Client: A leucine on a target helix, with arginines and an aspartate nearby, sits in the middle of this site. The target is a Panacea domain-containing protein, and the starting design is a 65-residue minibinder.

Target: MRKRGLSRVDYAVVRLNVLDEIAKEKTLDTGMRAFDSDRMRETVVYLARHVRDLYRTKLNKVLFYLDFAAYRDSGEGFTGLRYAKAPFGPVPDRFELLVAGLVDDEALALREQGDGQVIVAGRAEDPTCFSASDLSLLDAVCSFANGFASTSALSEFSHGERGWRETEVGGIISYGYAAHLLWAS

Starting binder: SVKEKIEEFREDTKIFGIAVINKYKRLKAQGRDSPADLKRLGRLAYKIFMDMVEDFLEEIKEELQ

Predicted structure:
């Protein structure tokens, strides 16, 4: 099956390289943190173990709130991901390819549920990856996400975010908007 | 045709092999070529290639119907 309109081999080449080709610049668009694929991987494994019913759209929002809260609280994001404005909320840049790469790496697996797929952890995270303050924020964002009755409720909450509303569709949401984040943590 | 699908897969395999070699070269240039790094690359490449094989076999199965 071809993904995102790519031929079989073009998709394979993208999957092979996705985690290594993301720009590692430190900018306001990355929360002043260079993208760290190992940290990103362990972060998503942690979230998959602690957030209920982790559909792709839910993971998008959880990552967004984690990264923006980290930037608001410390001046540095959590993963170094960039977030684009999509019609249904903020989405990490190249998100579907990132998920595919993590499934290929066996860090994640996909399980059929309802009419979609939930993301489940393929293993436990590396415990040496996170400081105590990292774990505190991770636990807080998991509790925040688990407090919503549905993925749709979380997505609707994200539509109130000033950064999302004020960014053009397809544009990158500046981490400068973290000062206005509706989740107070 | 089946013949056309076989030729496409042969070319796909060549292109993917070159991509794996190029990734190895980039890892080596970055100093990320420890035994653990190379084992991870091999497992990743193998998994992706086997997915390509499965996709190809499904195409052949459909073509033979």
């Amino acid at each position: 099956m071809r993904k995102r309109g790519l031929s079989r081999v073009d998709y394979a080449v993208v999957r092979l390289n996705v985690l290594d080709e993301i720009a590692k610049e430190k900018t306001l668009d990355t929360g002043m943190r260079a993208f760290d694929s190992d940290r990103m991987r362990e972060t998503v494994v942690y979230l998959a173990r602690h957030v209920r019913d982790l559909y792709r759209t839910k993971l998008n929002k959880v990552l967004f709130y984690l990264d923006f809260a980290a930037y608001r609280d410390s001046g540095e994001g959590f993963t170094g991901l960039r977030y684009a404005k999509a019609p249904f909320g903020p989405v990490p840049d190249r998100f579907e390819l990132l998920v595919a790469g993590l499934v290929d790496d066996e860090a994640l697996a996909l399980r059929e549920q309802g009419d979609g797929q939930v993301i489940v952890a393929g293993r436990a995270e590396d415990p040496t990856c996170f400081s105590a303050s990292d774990l505190s924020l991770l636990d807080a964002v998991c509790s925040f996400a688990n407090g919503f009755a549905s993925t749709s409720a979380l997505s609707e909450f994200s539509h109130g975010e000033r950064g999302w509303r004020e960014t053009e569709v397809g544009g990158i949401i500046s981490y400068g908007y973290a000062a206005h984040l509706l989740w107070a943590s | 045709s089946v013949k056309e699908k076989i030729e496409e897969f042969r070319e796909d395999t060549k292109i993917f092999g070159i991509a794996v070699i190029n990734k190895y070269k980039r890892l080596k240039a970055q100093g990320r070529d420890s035994p653990a790094d190379l084992k991870r690359l091999g497992r990743l490449a193998y998994k992706i290639f086997m997915d390509m094989v499965e996709d190809f076999l499904e195409e052949i199965k459909e073509e033979l119907q």

Consultant: That is the target's Leu16, and both binder helices rest against it. Along the same target helix, Val9, Ala12 and Val13 offer nonpolar surface, while Arg8 and Arg15 meet acidic binder side chains. All structures and binding outcomes here are computed, not measured.

Client: Does the design with A19P, R26G and R40V outperform the starting one?

Consultant: No, it is predicted to underperform. Originally, binder Ala19 touches target Val13, Arg26 hydrogen-bonds to target Asn17, and Arg40 pairs with target Asp105. The variant has no reliable placement. Proline and glycine may destabilize the first helix, but no single mutation can be blamed.

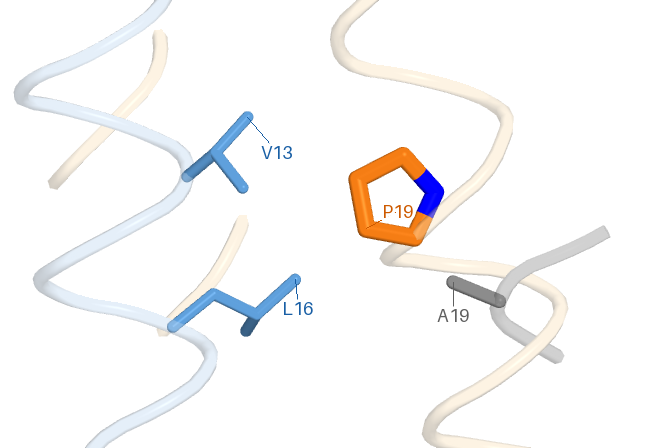
A19P beside target Val13 and Leu16, with the old side chain gray, the new one orange and target residues blue. These views use one predicted model apiece and draw its polar contacts as dashes; only those that persist from model to model count as bonds in the text.

Client: Does binding rise after D55E and F56V?

Consultant: No, predicted binding falls. In the binder's second helix, Asp55 forms salt bridges with target Arg2 and Arg8, and Phe56 grazes that same Arg8. Glutamate keeps the charge but adds length, which may fit poorly, though the new contacts are uncertain.

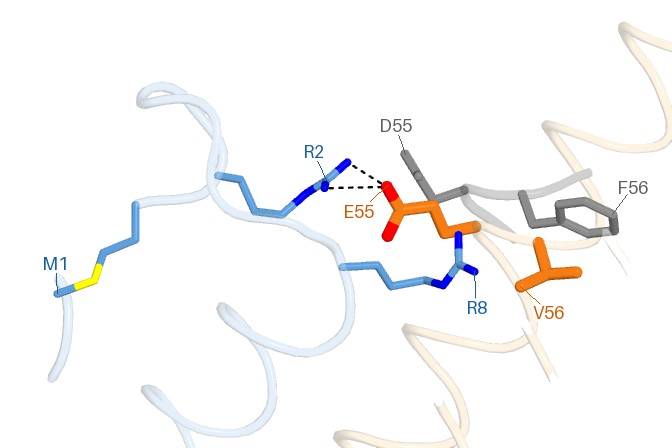
D55E and F56V with target Met1, Arg2 and Arg8.

Client: Is the design with I15V, V20A and R40Y better, worse or the same?

Consultant: Worse, by prediction, so the start remains the working design. Binder Ile15 and Val20 cover target Val9 and Leu16 respectively. Shortening them plausibly thins that packing, and tyrosine cannot keep the salt bridge to target Asp105. No dependable pose confirms either explanation.

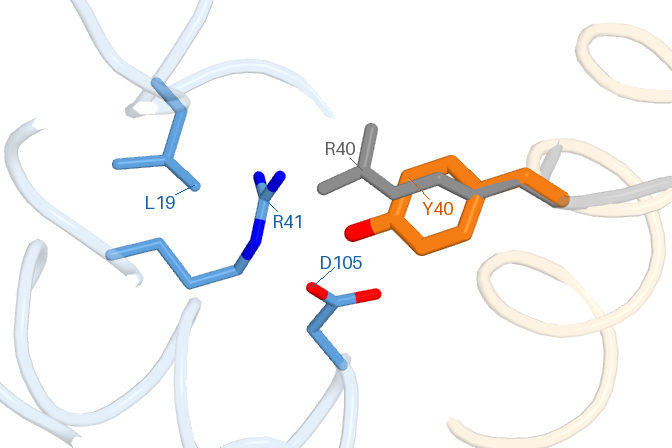
R40Y laid onto the earlier pose, near target Leu19, Arg41 and Asp105.

Client: Could D12E, R32K and R43K give the binder a tighter hold?

Consultant: Yes, a tighter hold is predicted, and all three enter the working design. Binder Glu12, like the aspartate before it, pairs with target Arg8 and touches Val9. In the binder's loop, position 32 trades target Asp20 for Asp36 and Asp38, while Lys43 gives up the salt bridge to target Glu106. Elsewhere, binder Phe56 settles against target Arg8, and binder Asp51 no longer sits near the like-charged target Asp104. Those changes may help, but the credit stays with the group.

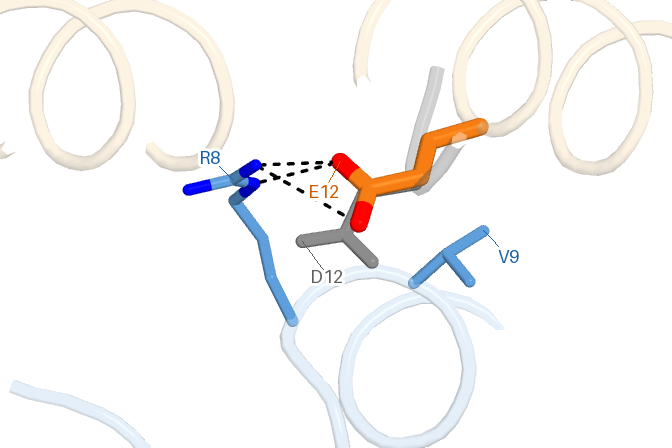
D12E with target Arg8 and Val9.

Client: Does adding E12V, K23M and L41F outperform the working design?

Consultant: No, it is predicted to underperform badly, with no settled pose. Binder Lys23, on the first helix, lies against target Leu16, hydrogen-bonds to its backbone and pairs with target Asp20. Methionine could mimic only the packing. Valine at binder position 12 also removes the charge facing target Arg8, while binder Leu41 has only a glancing contact with target Leu16 to lose.

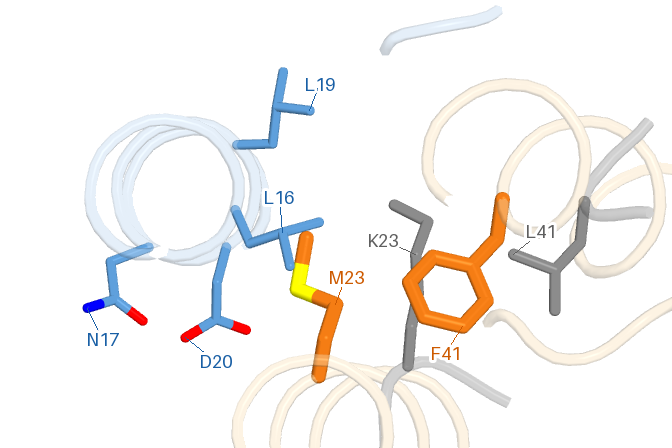
K23M and L41F with target Leu16, Asn17, Leu19 and Asp20.

Client: Tell me whether binding rises after K28E and I60L.

Consultant: No, computed binding falls. Neither Lys28 nor Ile60 of the binder touches the target consistently, and the variant cannot be placed with confidence. The contacts do not explain this result.

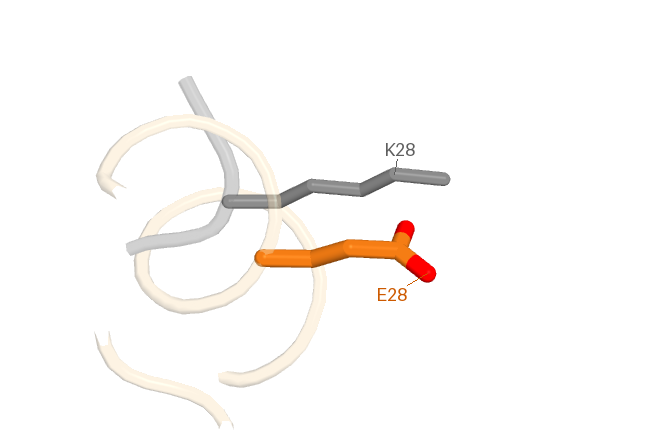
K28E, with no target residue close enough to draw.

Client: Do F16L and K23L leave the design better, worse or the same?

Consultant: Far worse in the prediction. Binder Phe16 spreads over target Ala12 and Leu16, and leucine offers less surface. At binder position 23, leucine can neither pair with target Asp20 nor donate a side-chain hydrogen bond. Either loss could matter, and the new arrangement is unresolved.

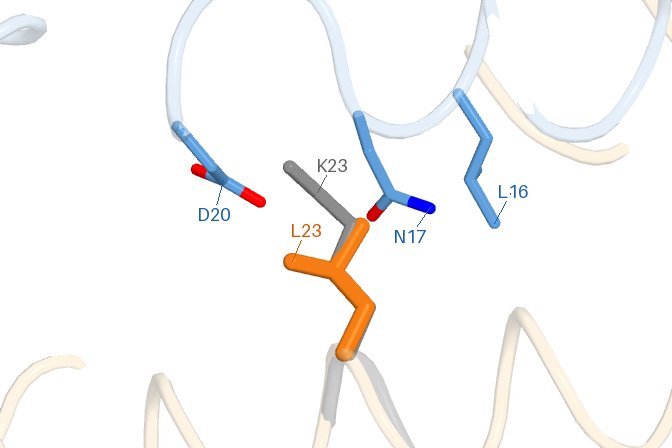
K23L laid onto the earlier pose, with target Leu16, Asn17 and Asp20.

Client: Could F9M, K23D and D55E tighten the hold?

Consultant: No, the modelled hold is much looser, without a trustworthy pose. Aspartate at binder position 23 would face target Asp20, probably turning attraction into repulsion. However, binder Asp55, paired with target Arg2 and Arg8, changes too, as does binder Phe9, which brushes that Arg8.

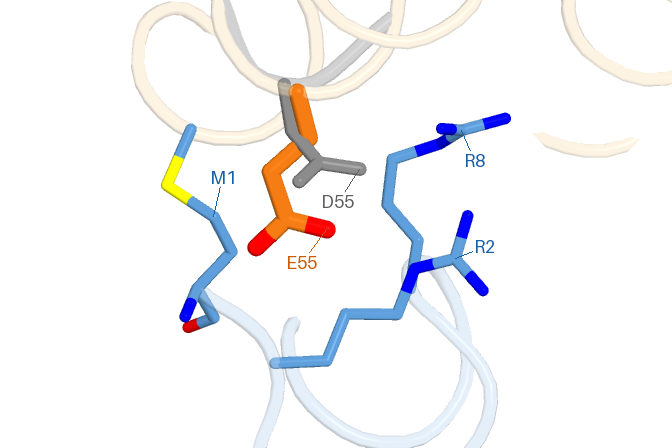
D55E laid onto the earlier pose, with target Met1, Arg2 and Arg8.

Client: Does the E12D and D55E variant outperform the working design?

Consultant: No, it is expected to underperform. Binder Asp12 keeps the contacts with target Arg8 and Val9. Binder Glu55 still leans on target Arg8, but pairs with target Arg4 instead of Arg2 and Arg8, and binder Phe56 loses its packing there. This suggests that side-chain length matters around target Arg8 even when charge is conserved.

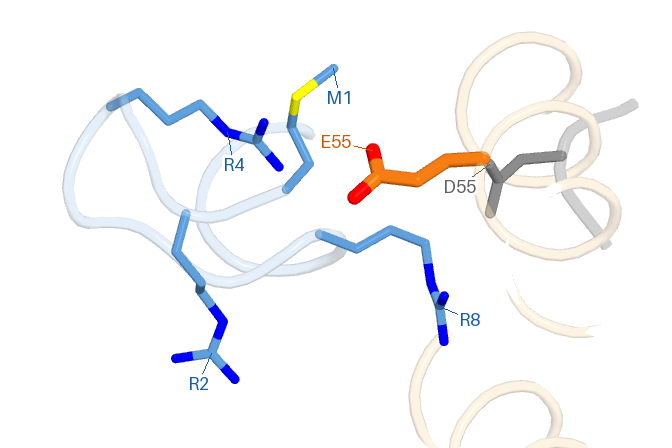
D55E with target Met1, Arg2, Arg4 and Arg8.

Client: Does binding go up with E12Q and V20G?

Consultant: No, predicted binding drops sharply, and no clear pose emerges. Glutamine lacks the charge that binder Glu12 presents to target Arg8. Glycine removes the side chain that binder Val20 rests on target Leu16, and may also loosen the first helix.

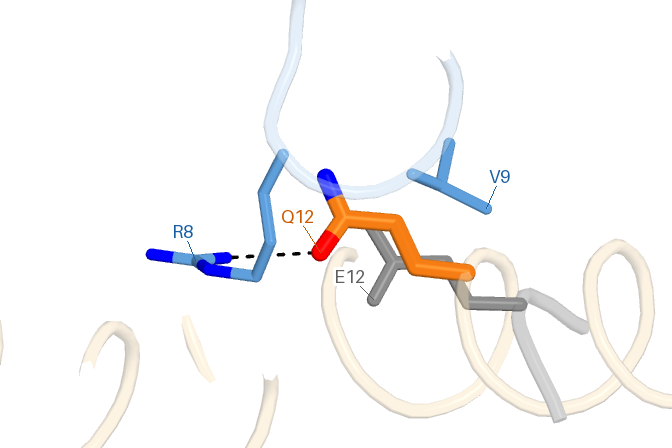
E12Q with target Arg8 and Val9.

Client: With D51S and E58D, is binding better, worse or the same?

Consultant: Worse, as modelled. The salt bridge from binder Asp51 to target Arg15 becomes a hydrogen bond from serine. Binder position 58 makes no lasting contact before or after, so the lost charge pair is the likelier cause, though it is not isolated.

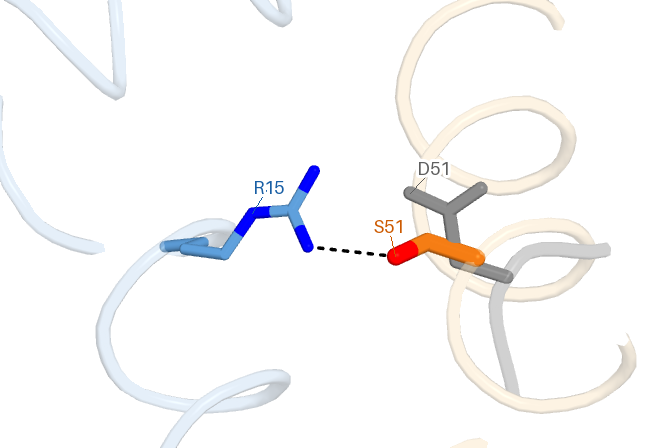
D51S with target Arg15.

Client: Could R26Y and R40Y give a tighter hold?

Consultant: No, a far looser one is predicted. In the working design, Arg26 hydrogen-bonds to target Asn17 and pairs with target Asp20. Binder Arg40 lies against target Asp105 and the like-charged Arg41. Tyrosines would relieve that repulsion but sacrifice the salt bridge and add bulky rings, whose positions remain uncertain.

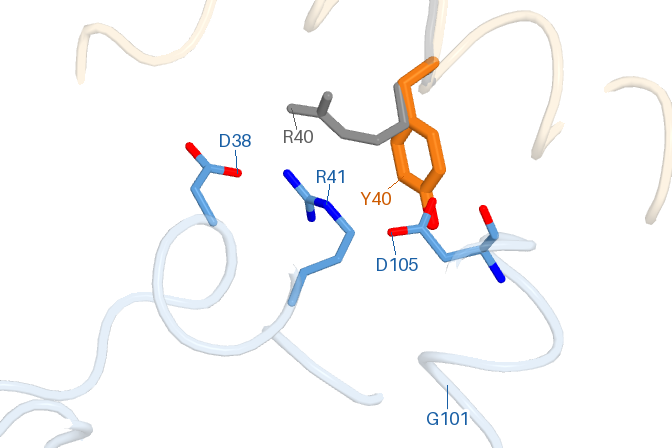
R40Y laid onto the earlier pose, with target Asp38, Arg41, Gly101 and Asp105.

Client: Does a design with E12F, K32R and R40Q outperform the working one?

Consultant: No, it underperforms by a wide computed margin and finds no convincing placement. Phenylalanine cannot replace binder Glu12's salt bridge to target Arg8, which may be the main cost. Binder Lys32's pairing with target Asp36 and Asp38 could also change, as could binder Arg40's packing.

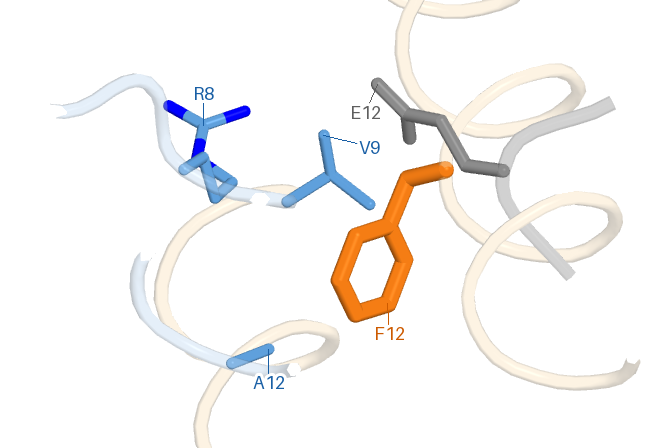
E12F with target Arg8, Val9 and Ala12.

Client: Tell me whether binding rises after D33N and R40K.

Consultant: Yes, predicted binding rises greatly, and both mutations join the working design. Binder Lys40 rests on target Leu19, where the arginine instead sits beside the positive target Arg41. The pose shifts: binder Asn22 reaches target Glu168 and the backbone of Val169, and binder Lys23 moves its hydrogen bond from the target's Leu16 backbone to Asn17. Binder Arg26 and Lys32 lose their salt bridges to target Asp20 and Asp38 respectively. Less repulsion and a new grip on the target loop could explain the gain. Binder position 33 has no steady contact either way, but may contribute indirectly.

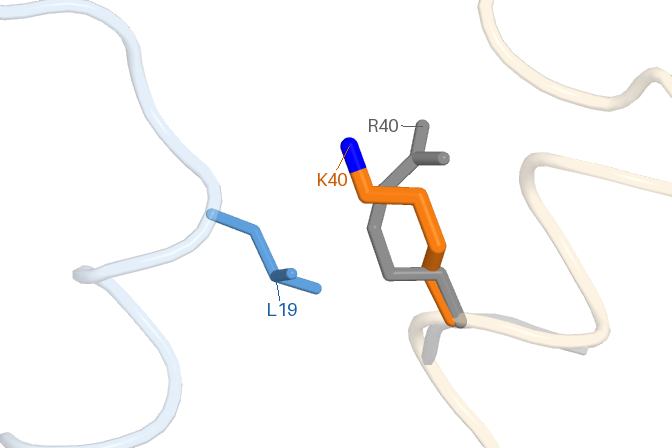
R40K with target Leu19, the old binder laid onto the new pose.

Client: Is the design with K23H, D51E and M52K better, worse or the same?

Consultant: Much worse, by prediction, and its pose is undetermined. Histidine is shorter than binder Lys23 and mostly neutral, so probably serves target Asn17 and Asp20 poorly. Replacing binder Met52 with lysine puts positive charge by target Arg8 and Ala12, and lengthening binder Asp51 may disturb its pairing with target Arg15.

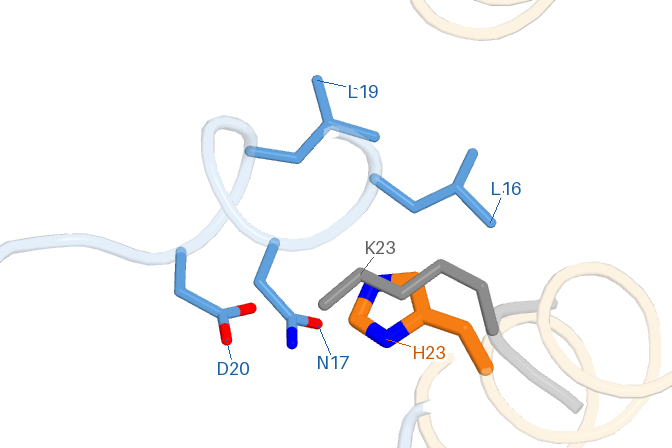
K23H laid onto the earlier pose, with target Leu16, Asn17, Leu19 and Asp20.

Client: Could I15F and R26E strengthen the hold?

Consultant: No, the expected hold is far weaker. Binder Arg26 now pairs with target Glu168, hydrogen-bonds to target Asn17 and the Gly170 backbone, and touches Gly171. Glutamate would likely repel that Glu168, while phenylalanine may crowd target Val9 where binder Ile15 fits. Without a firm pose, both remain inferences.

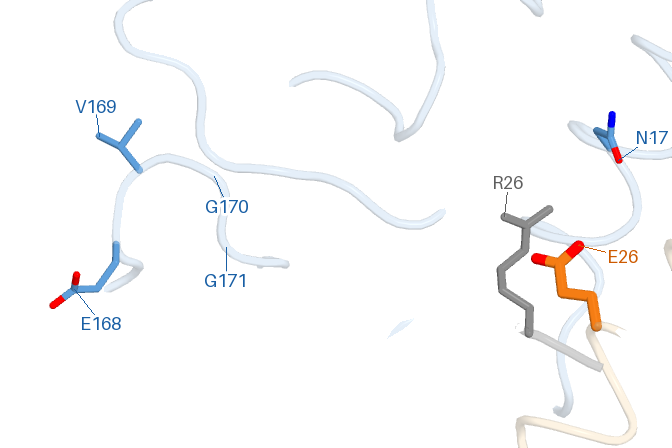
R26E with target Asn17, Glu168, Val169, Gly170 and Gly171.

Client: Does the V20L, K23W and L44V variant outperform the working design?

Consultant: No, it is predicted to underperform severely, with no credible placement. Binder Val20, Lys23 and Leu44 all meet target Leu16, and the last also covers target Val18 and Leu19. Resizing them may spoil that fit, and tryptophan forfeits the salt bridge to target Asp20.

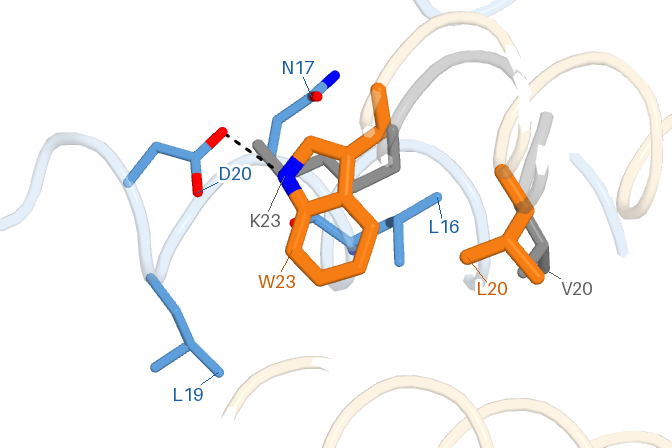
K23W and V20L with target Leu16, Asn17, Leu19 and Asp20.

Client: Which design comes out best overall?

Consultant: The one carrying D12E, R32K, D33N, R40K and R43K. It is predicted to bind far better than the start, with a confidently modelled interface.

Final binder: SVKEKIEEFREETKIFGIAVINKYKRLKAQGKNSPADLKKLGKLAYKIFMDMVEDFLEEIKEELQ

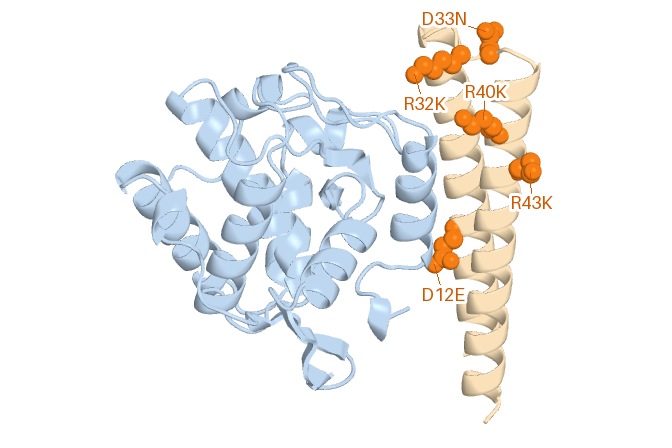
The final complex, with the target pale blue, the binder pale orange and side chains that differ from the start as orange spheres.

Client: What does this target want from a binder?

Consultant: The predictions favor a fitted nonpolar core with matched charges at its ends. Binder Ile15, Phe16, Ala19, Val20, Leu44, Ile48 and Met52 cover the target helix from Val9 to Leu19. At one end, acidic binder Glu12, Asp55 and Glu59 surround target Arg8, and binder Asp51 pairs with target Arg15. At the other, long basic side chains suit the site: binder Lys23 engages target Asn17 and Asp20, binder Arg26 joins Asn22 at the target's Glu168 loop, and binder Lys40 lies on target Leu19.

They disfavor designs that replace binder Lys23 or Arg26, remove the charge at positions 12 or 51, lengthen Asp55, resize the core, or put proline or glycine in the first helix. Each of those mutations comes bundled with others, so these are patterns across designs rather than isolated effects.